The starting design is an 80-residue, four-helix minibinder against a DNA/RNA non-specific endonuclease from Actinopolymorpha (possibly one domain of the protein).

Target sequence: MARRGVAGESSTRVARAIVRRLEKMSGRRVRVHHVDPSDARVNRHHLPGHTPSGHTTARDAPNSRRGWEPDTIYRVHDRDTGLSAVYQTDRHGRVSRVEGRLVRNKNVRDPDQQVLSGGADRRQSGNPQGYDTDAGGHIIARELGGSGAGINTLPQSWRENSYGQWRNMERRLKDLVDADNDVDLKVVPKYRGEGERPDWFKVEYTVTPRDGSPPYTVTEVISNRSKPK

Starting design: MSEELRDDLDDLLRDANYRLSAADESGEDAEEAREEVYAFIFREIKRLKRKYGEELIEAFGSGGDDDDEEIVRAIYALGE

Computed backbone of the complex, before any changes:
Amino acid sequence: MARRGVAGESSTRVARAIVRRLEKMSGRRVRVHHVDPSDARVNRHHLPGHTPSGHTTARDAPNSRRGWEPDTIYRVHDRDTGLSAVYQTDRHGRVSRVEGRLVRNKNVRDPDQQVLSGGADRRQSGNPQGYDTDAGGHIIARELGGSGAGINTLPQSWRENSYGQWRNMERRLKDLVDADNDVDLKVVPKYRGEGERPDWFKVEYTVTPRDGSPPYTVTEVISNRSKPK
Amino acid sequence: MSEELRDDLDDLLRDANYRLSAADESGEDAEEAREEVYAFIFREIKRLKRKYGEELIEAFGSGGDDDDEEIVRAIYALGE
Repeated sequence: MARRGVAGESSTRVARAIVRRLEKMSGRRVRVHHVDPSDARVNRHHLPGHTPSGHTTARDAPNSRRGWEPDTIYRVHDRDTGLSAVYQTDRHGRVSRVEGRLVRNKNVRDPDQQVLSGGADRRQSGNPQGYDTDAGGHIIARELGGSGAGINTLPQSWRENSYGQWRNMERRLKDLVDADNDVDLKVVPKYRGEGERPDWFKVEYTVTPRDGSPPYTVTEVISNRSKPK
Repeated sequence: MSEELRDDLDDLLRDANYRLSAADESGEDAEEAREEVYAFIFREIKRLKRKYGEELIEAFGSGGDDDDEEIVRAIYALGE
């Protein structure tokens, strides 16, 4: 007996009703922005009189906006690399999910956004436990198509195992993309309470070989905590 | 509703909206992509039903609108 379109329409209707009910229970709507990396909505503000040269000191950086728009999806298309990345924020305006199909790129950095996202304001972005720097680490590496936009950066420890583990993961991703695979990356920063510094990252990437081999998914858990003693 | 269920439902909403937004960007394949998202939603509801049982049913059944009965019946039908 052939399936009828009415059955498929019934499942579609129920799924839509479930989403509407979830929206009603949460009391919120999710905004969606379609932007490019230069859009002000995905970049941190500079101080009045501050130069955009990328030479920002801690004394000059702390007036950056603390968070992004809450409960928002930013679909960011980089015309230079071809990467379309999606950044999702939680109810506190913190990046809580990043997804994108990776592309190889040798583009330039934007150090202003990295400084503003890193340890320039210890209370907002750095580690208060005595390490003197966090970097504004790229969530999707520039070599993998990630933009220099501020939303693509988070406070990340340079001196922790997570830097080493994160770096090794990026190397593997580059190798996979170079080996003619589609690589879909998902990064989920995890926070403690209402803190604005990620405590650790859950990373998943799905590798789809172009030769028709079956896709597979790798999951990694990468700490961003202070260096243990 | 427990705080854990509320958090899980908030996570499902965020994930569903992300996936639906991506599906709508699929051009001529948008309907097929949306069907995959709907399947994901049903799998997640089934998982949450195993975890929370009747608490989930009460949460969805308290909407106060025309969809209450249809949603609750669909969730019960996800049994096993």

The binder meets two surfaces, the target helix running from S11 to M25 and a neighbouring set of strands. Binder L9, L12, L13, Y38, F42, I45, F60 and I71 lie against the helix, while binder D65, D67, D68 and E70 pair with its basic residues R13, R20, R21 and K24. The binder's first helix also reaches the strands, where its R14, D15, Y18 and S21 meet target Q88, R97, V86, E99 and R75.

All structures and binding outcomes here come from computational prediction, not from experiment. Each variant is compared with the parent sequence, meaning the best design up to that point, and mutations always refer to the binder.

## A59G and G61W

The variant carrying A59G and G61W is predicted to bind worse. In the parent sequence these third-helix residues only graze target M25 and R21, respectively. The variant cannot be placed with confidence, so its contacts offer no explanation. A flexible glycine and a bulky tryptophan on either side of binder F60 may disturb how it sits.

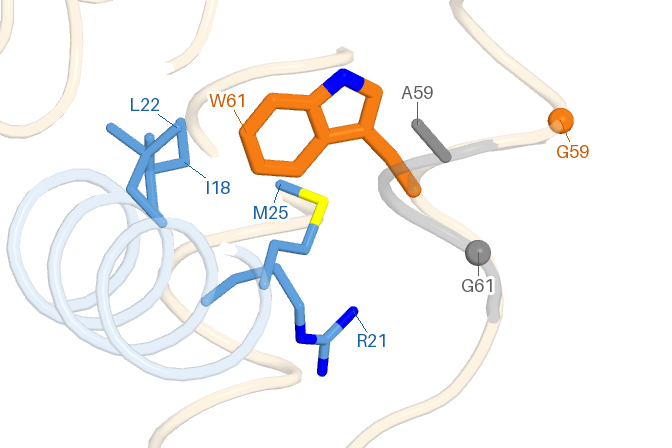
G61W and A59G are shown near target I18, R21, L22 and M25 with the variant laid onto the earlier pose, old side chains in gray, new ones in orange and target residues in blue. These views use one predicted model apiece and draw its polar contacts as dashes; the text follows the consensus of the predictions, so the two can differ.

## Y18S and F42R

With Y18S and F42R, predicted binding is reduced. Binder Y18 normally rests on target V86 and E99, and binder F42 on target S11, V14 and A15. No reliable pose emerges. Losing an aromatic contact on each surface is a plausible cause, though the two effects cannot be separated.

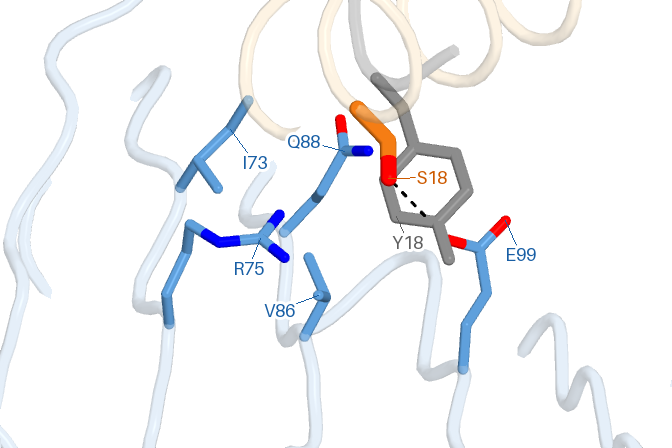
Y18S is shown with target I73, R75, V86, Q88 and E99.

## D67Y and A74E

Together, D67Y and A74E are predicted to destabilize the complex. The first removes the acid that pairs with target R20, and the second puts a charge where a small alanine touches target V14. Either could be costly, but the variant's position is too uncertain to tell.

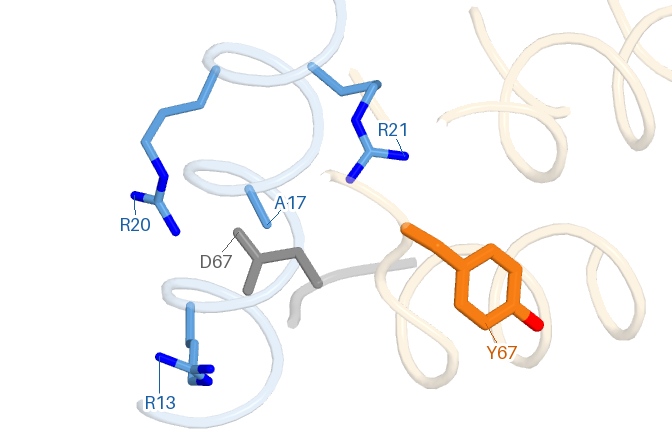
D67Y is shown near target R13, A17, R20 and R21, with the variant laid onto the earlier pose.

## M1L and E70A

Combining M1L with E70A is predicted to weaken binding. Binder M1 hardly reaches target M25, whereas binder E70 forms a salt bridge with target R13 and leans on V14. Shortening that side chain may give up useful contact, although there is again no dependable pose to confirm it.

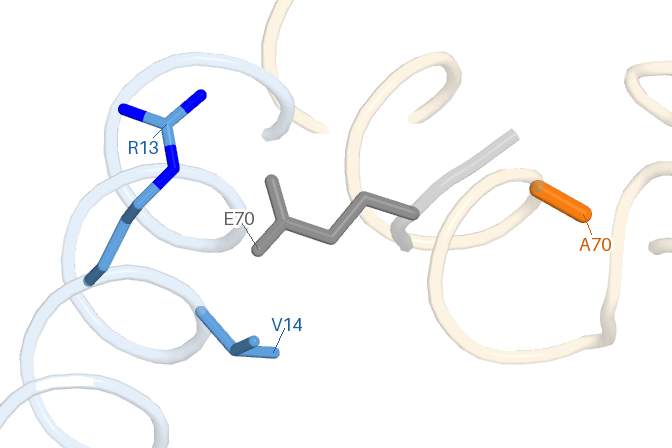
E70A appears beside target R13 and V14, with the variant placed on the earlier pose.

## R14F and D29R

The R14F and D29R variant is predicted to bind far better. Binder R14 rested only on target Q88, while the phenylalanine keeps that contact and adds V30 and D71. A neutral ring probably suits the nonpolar V30 and its arginine-rich loop better than another positive charge does.

Along the same helix, binder L13, S21 and E25 gain contacts with target V30, V32 and H34, respectively. Position 29 has no consistent partner before or after, which points to F14 without isolating it. Both mutations enter the parent sequence.

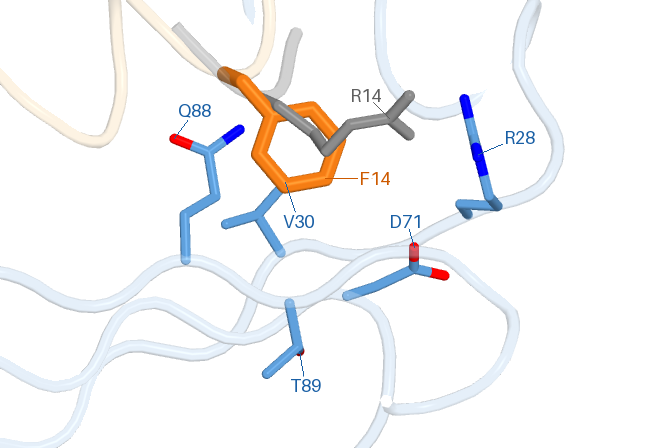
R14F is shown among target R28, V30, D71, Q88 and T89.

## Y18F and E25M

Predicted binding is improved by Y18F with E25M. Binder Y18 lay on target V86 and E99, with hydrogen bonds to E99 and, through backbone, R75. Phenylalanine gives up those bonds but spreads across V86, Y87, Q88, R97, V98 and E99.

Binder E25 had a hydrogen bond to target H34 and a salt bridge to R75. Methionine instead lies along target R75, V76, H77 and S84, and binder D24 takes over the salt bridge. Broader packing on the strands seems to outweigh the lost polar bonds, and both mutations are kept.

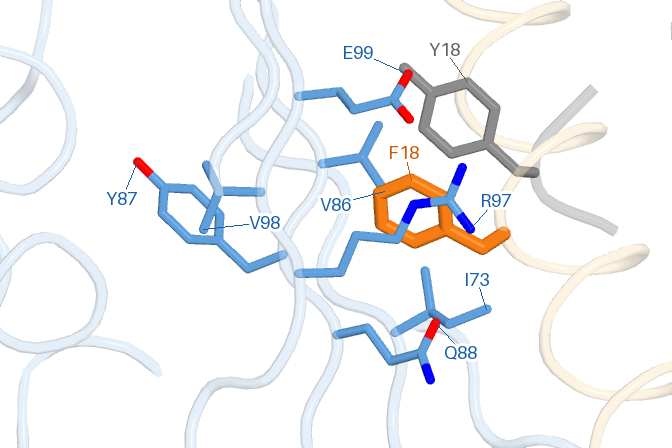
Y18F is shown against target I73, V86, Y87, Q88, R97, V98 and E99.

## F14R and M25F

Introducing F14R and M25F is predicted to destabilize the complex greatly. The restored arginine touches only target I73, abandoning the phenylalanine's contacts with R28, V30 and D71. At binder position 25, the rigid ring keeps target H77 and S84 but loses R75 and V76, which the flexible methionine reached. The reversal fits an important role for binder F14, though both changes may contribute.

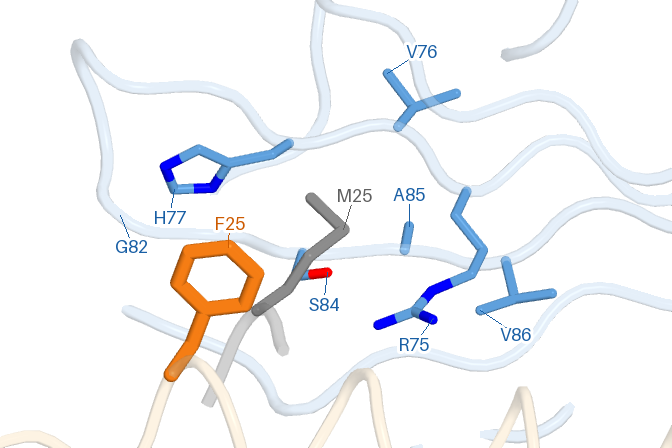
M25F is shown with target R75, V76, H77, G82, S84, A85 and V86.

## S21E and I71D

S21E and I71D yield a variant that is predicted to bind worse. Binder S21 touched target R75 and V86, and glutamate appears to do more, pairing with R75, hydrogen bonding to H34 and meeting V32, I73 and V86.

However, binder I71 covered target A17, I18 and R21, and aspartate retains only A17 while pairing with R20. The lost hydrophobic cover is a likely cost that the new salt bridges do not repay.

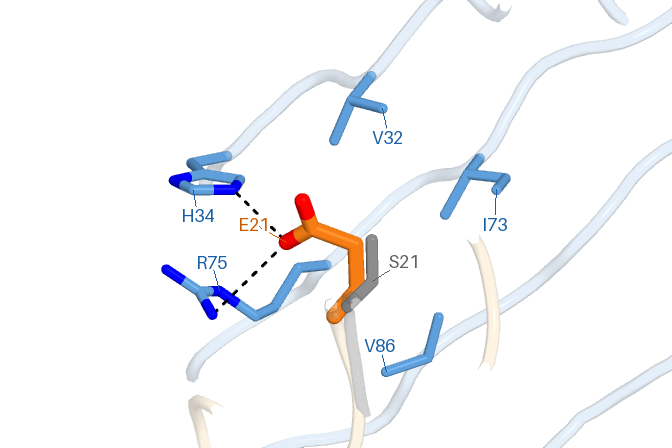
S21E is shown among target V32, H34, I73, R75 and V86.

## L13Y and D65F

Predicted binding is essentially unchanged with L13Y and D65F. Tyrosine preserves the leucine's contacts with target L22, E23 and V30, adding S26 and a hydrogen bond to the V30 backbone. Phenylalanine lies against target R21 and K24, where aspartate formed salt bridges. The changes may each be neutral or may offset one another, and neither is carried forward.

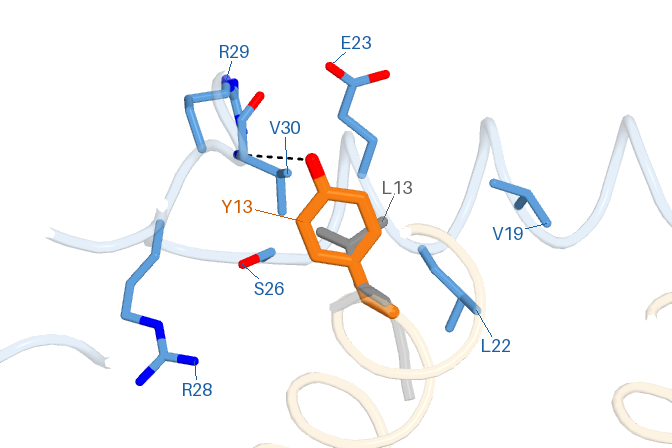
L13Y is shown beside target V19, L22, E23, S26, R28, R29 and V30.

## F42T and D67E

The pair F42T and D67E makes little difference to predicted binding. Binder F42 covered target S11, V14, A15 and I18, whereas threonine only brushes S11 and A15. Glutamate at 67 loses contact with target A17 but preserves the salt bridge to R20. A ring at 42 therefore seems dispensable in this background. The parent sequence stays as it is.

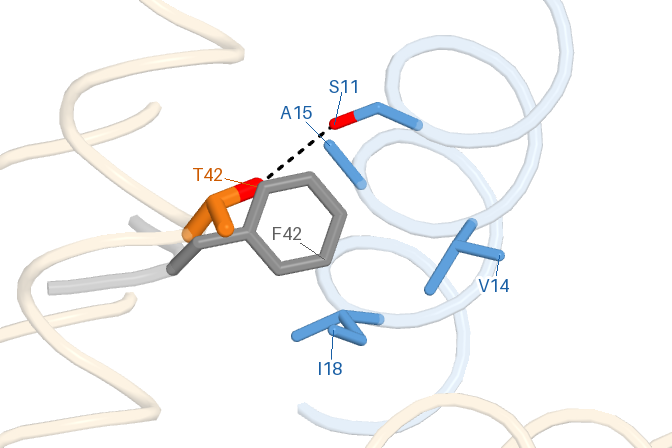
F42T is shown facing target S11, V14, A15 and I18.

## A22S and E70R

With A22S and E70R, predicted binding stays about level. Serine adds a hydrogen bond to target E99, which alanine scarcely reached. Arginine at 70 loses the salt bridge to target R13 but still lies against R13 and V14. Given the earlier result with E70A, length may matter more than charge here, though both variants carry a second mutation. Neither change is adopted.

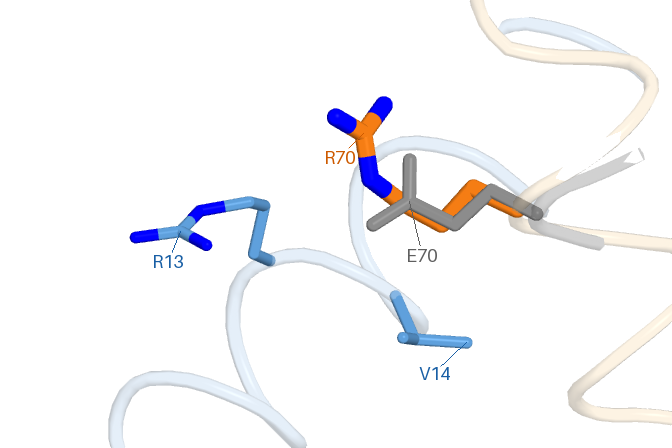
E70R is shown next to target R13 and V14.

## L13Y and F18V

Pairing L13Y with F18V is predicted to weaken binding sharply. Valine holds only target V86 and E99 out of the broad patch that binder F18 covered, and tyrosine at 13 now touches L22 and E23 but not V30. Because L13Y was tolerated alongside D65F, the smaller side chain at 18 is the likelier cause.

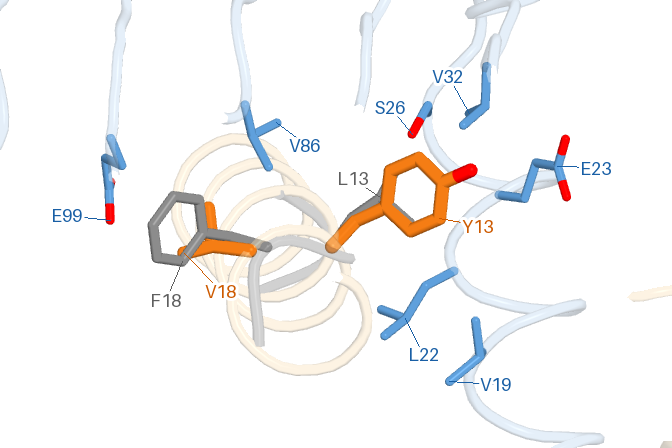
L13Y and F18V are shown with target V19, L22, E23, S26, V32, V86 and E99, with the old binder laid onto the new pose.

## F60D and D65R

The variant with F60D and D65R is predicted to bind worse. Binder F60 spanned target I18, R21, L22 and M25. Aspartate gains a salt bridge to R21 and keeps M25, but leaves I18 and L22. Arginine at 65 finds no lasting partner, perhaps repelled by target R21 and K24, which paired with the aspartate. The binder also shifts, and its L9 loses target L22.

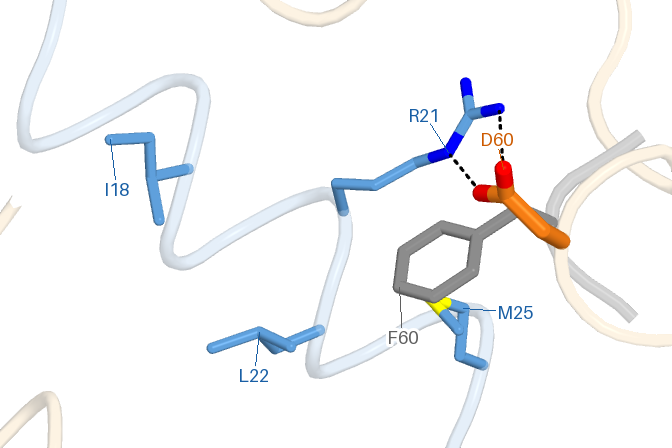
F60D is shown against target I18, R21, L22 and M25.

## F18Q and S21Q

Predicted binding is greatly reduced by F18Q with S21Q. In the parent sequence, binder F18 covers the strands around target V86 and E99, and binder S21 sits by R75 and V86. The variant has no trustworthy pose. Losing the ring at 18 would fit the valine result, but the glutamine at 21 may share the blame.

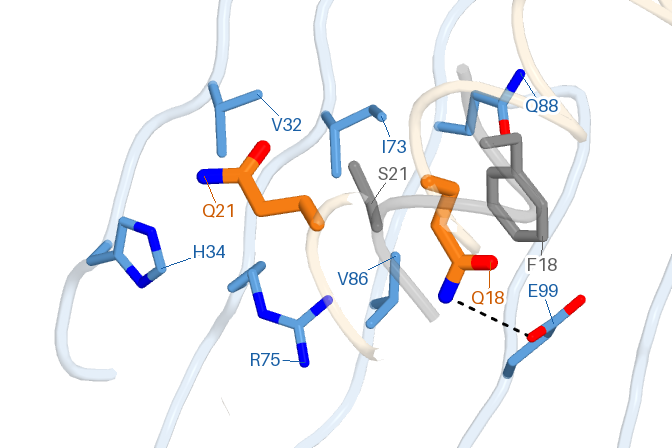
F18Q and S21Q are shown with target V32, H34, I73, R75, V86, Q88 and E99.

## S21N and A33R

S21N and A33R together are predicted to strengthen binding. Where serine touched target R75 and V86, asparagine rests on I73 and R75 and hydrogen bonds to R75. Binder A33 had no regular contact, but arginine reaches from the second helix to form a salt bridge with target E99. Both add polar partners while binder F18 stays on the strands, and either may account for the gain. Both join the parent sequence.

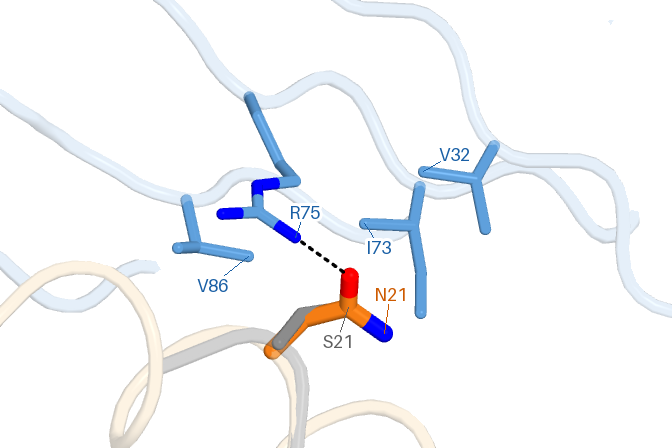
S21N is shown among target V32, I73, R75 and V86.

## F18M and I41V

With F18M and I41V, the design is predicted to bind much worse. Methionine retains only target V86, losing the ring's contacts with Q88, R97, V98 and E99. Binder position 41 just skims target I18 and V19 with either side chain. This suggests that position 18 needs a flat aromatic surface and that hydrophobicity alone is not enough.

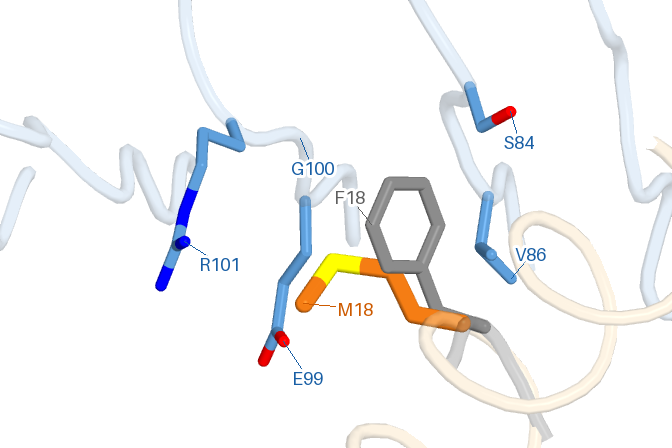
F18M is shown near target S84, V86, E99, G100 and R101, with the old binder laid onto the new pose.

## L13I and F14D

The combination of L13I and F14D is predicted to destabilize the complex severely. Isoleucine keeps target L22 and E23 but trades V30 for V19. Aspartate forms a salt bridge with target R28 and keeps the backbone hydrogen bond to Q88, yet loses the ring's packing on R28, V30 and D71. Neither residue now covers V30, which may explain the loss.

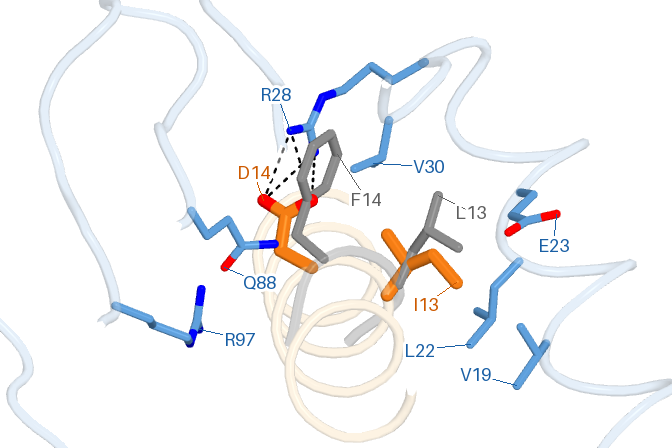
L13I and F14D are shown with target V19, L22, E23, R28, V30, Q88 and R97.

## The resulting design

The best design overall carries R14F, Y18F, S21N, E25M, D29R and A33R. It is predicted to bind far better than the starting design, with a confidently modelled interface.

Final sequence: MSEELRDDLDDLLFDANFRLNAADMSGERAEERREEVYAFIFREIKRLKRKYGEELIEAFGSGGDDDDEEIVRAIYALGE

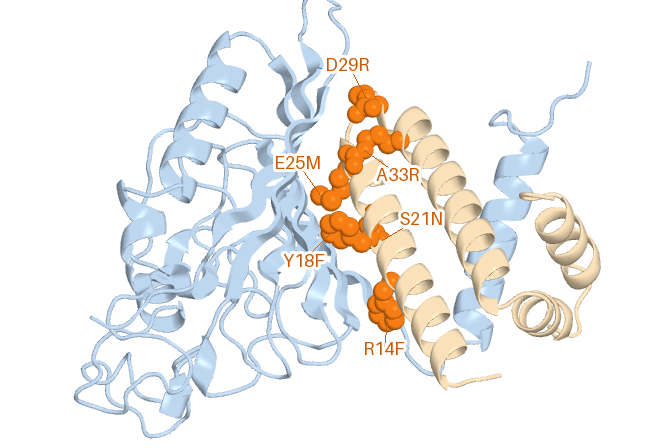
The whole final complex is shown with the target in pale blue, the binder in pale orange and the side chains that differ from the start as orange spheres.

## What the target wants

Above all, the predictions favor two phenylalanines on the binder's first helix. F14 covers target R28, V30 and D71, and F18 lies across target V86, Q88 and R97 to E99. Every variant with a charged replacement for F14, or a nonaromatic residue at 18, is predicted to bind worse, though each also carries another mutation.

Around these rings, the predictions favor a flexible methionine at binder position 25, asparagine at 21 to hydrogen bond with target R75, and arginine at 33 to pair with target E99. Binder R29 ends up paired with target D184 but also close to R101, so its value is uncertain.

On the target helix, the favored designs keep binder L9, L13, F60 and I71 over the nonpolar patch around I18 and L22, with acids facing R20, R21 and K24. Binder positions 42, 65 and 70 accept some substitutions with no predicted gain. The main thing to avoid is exchanging hydrophobic packing for a salt bridge at binder positions 14, 60 or 71, since each such exchange accompanies weaker predicted binding despite the target's many arginines.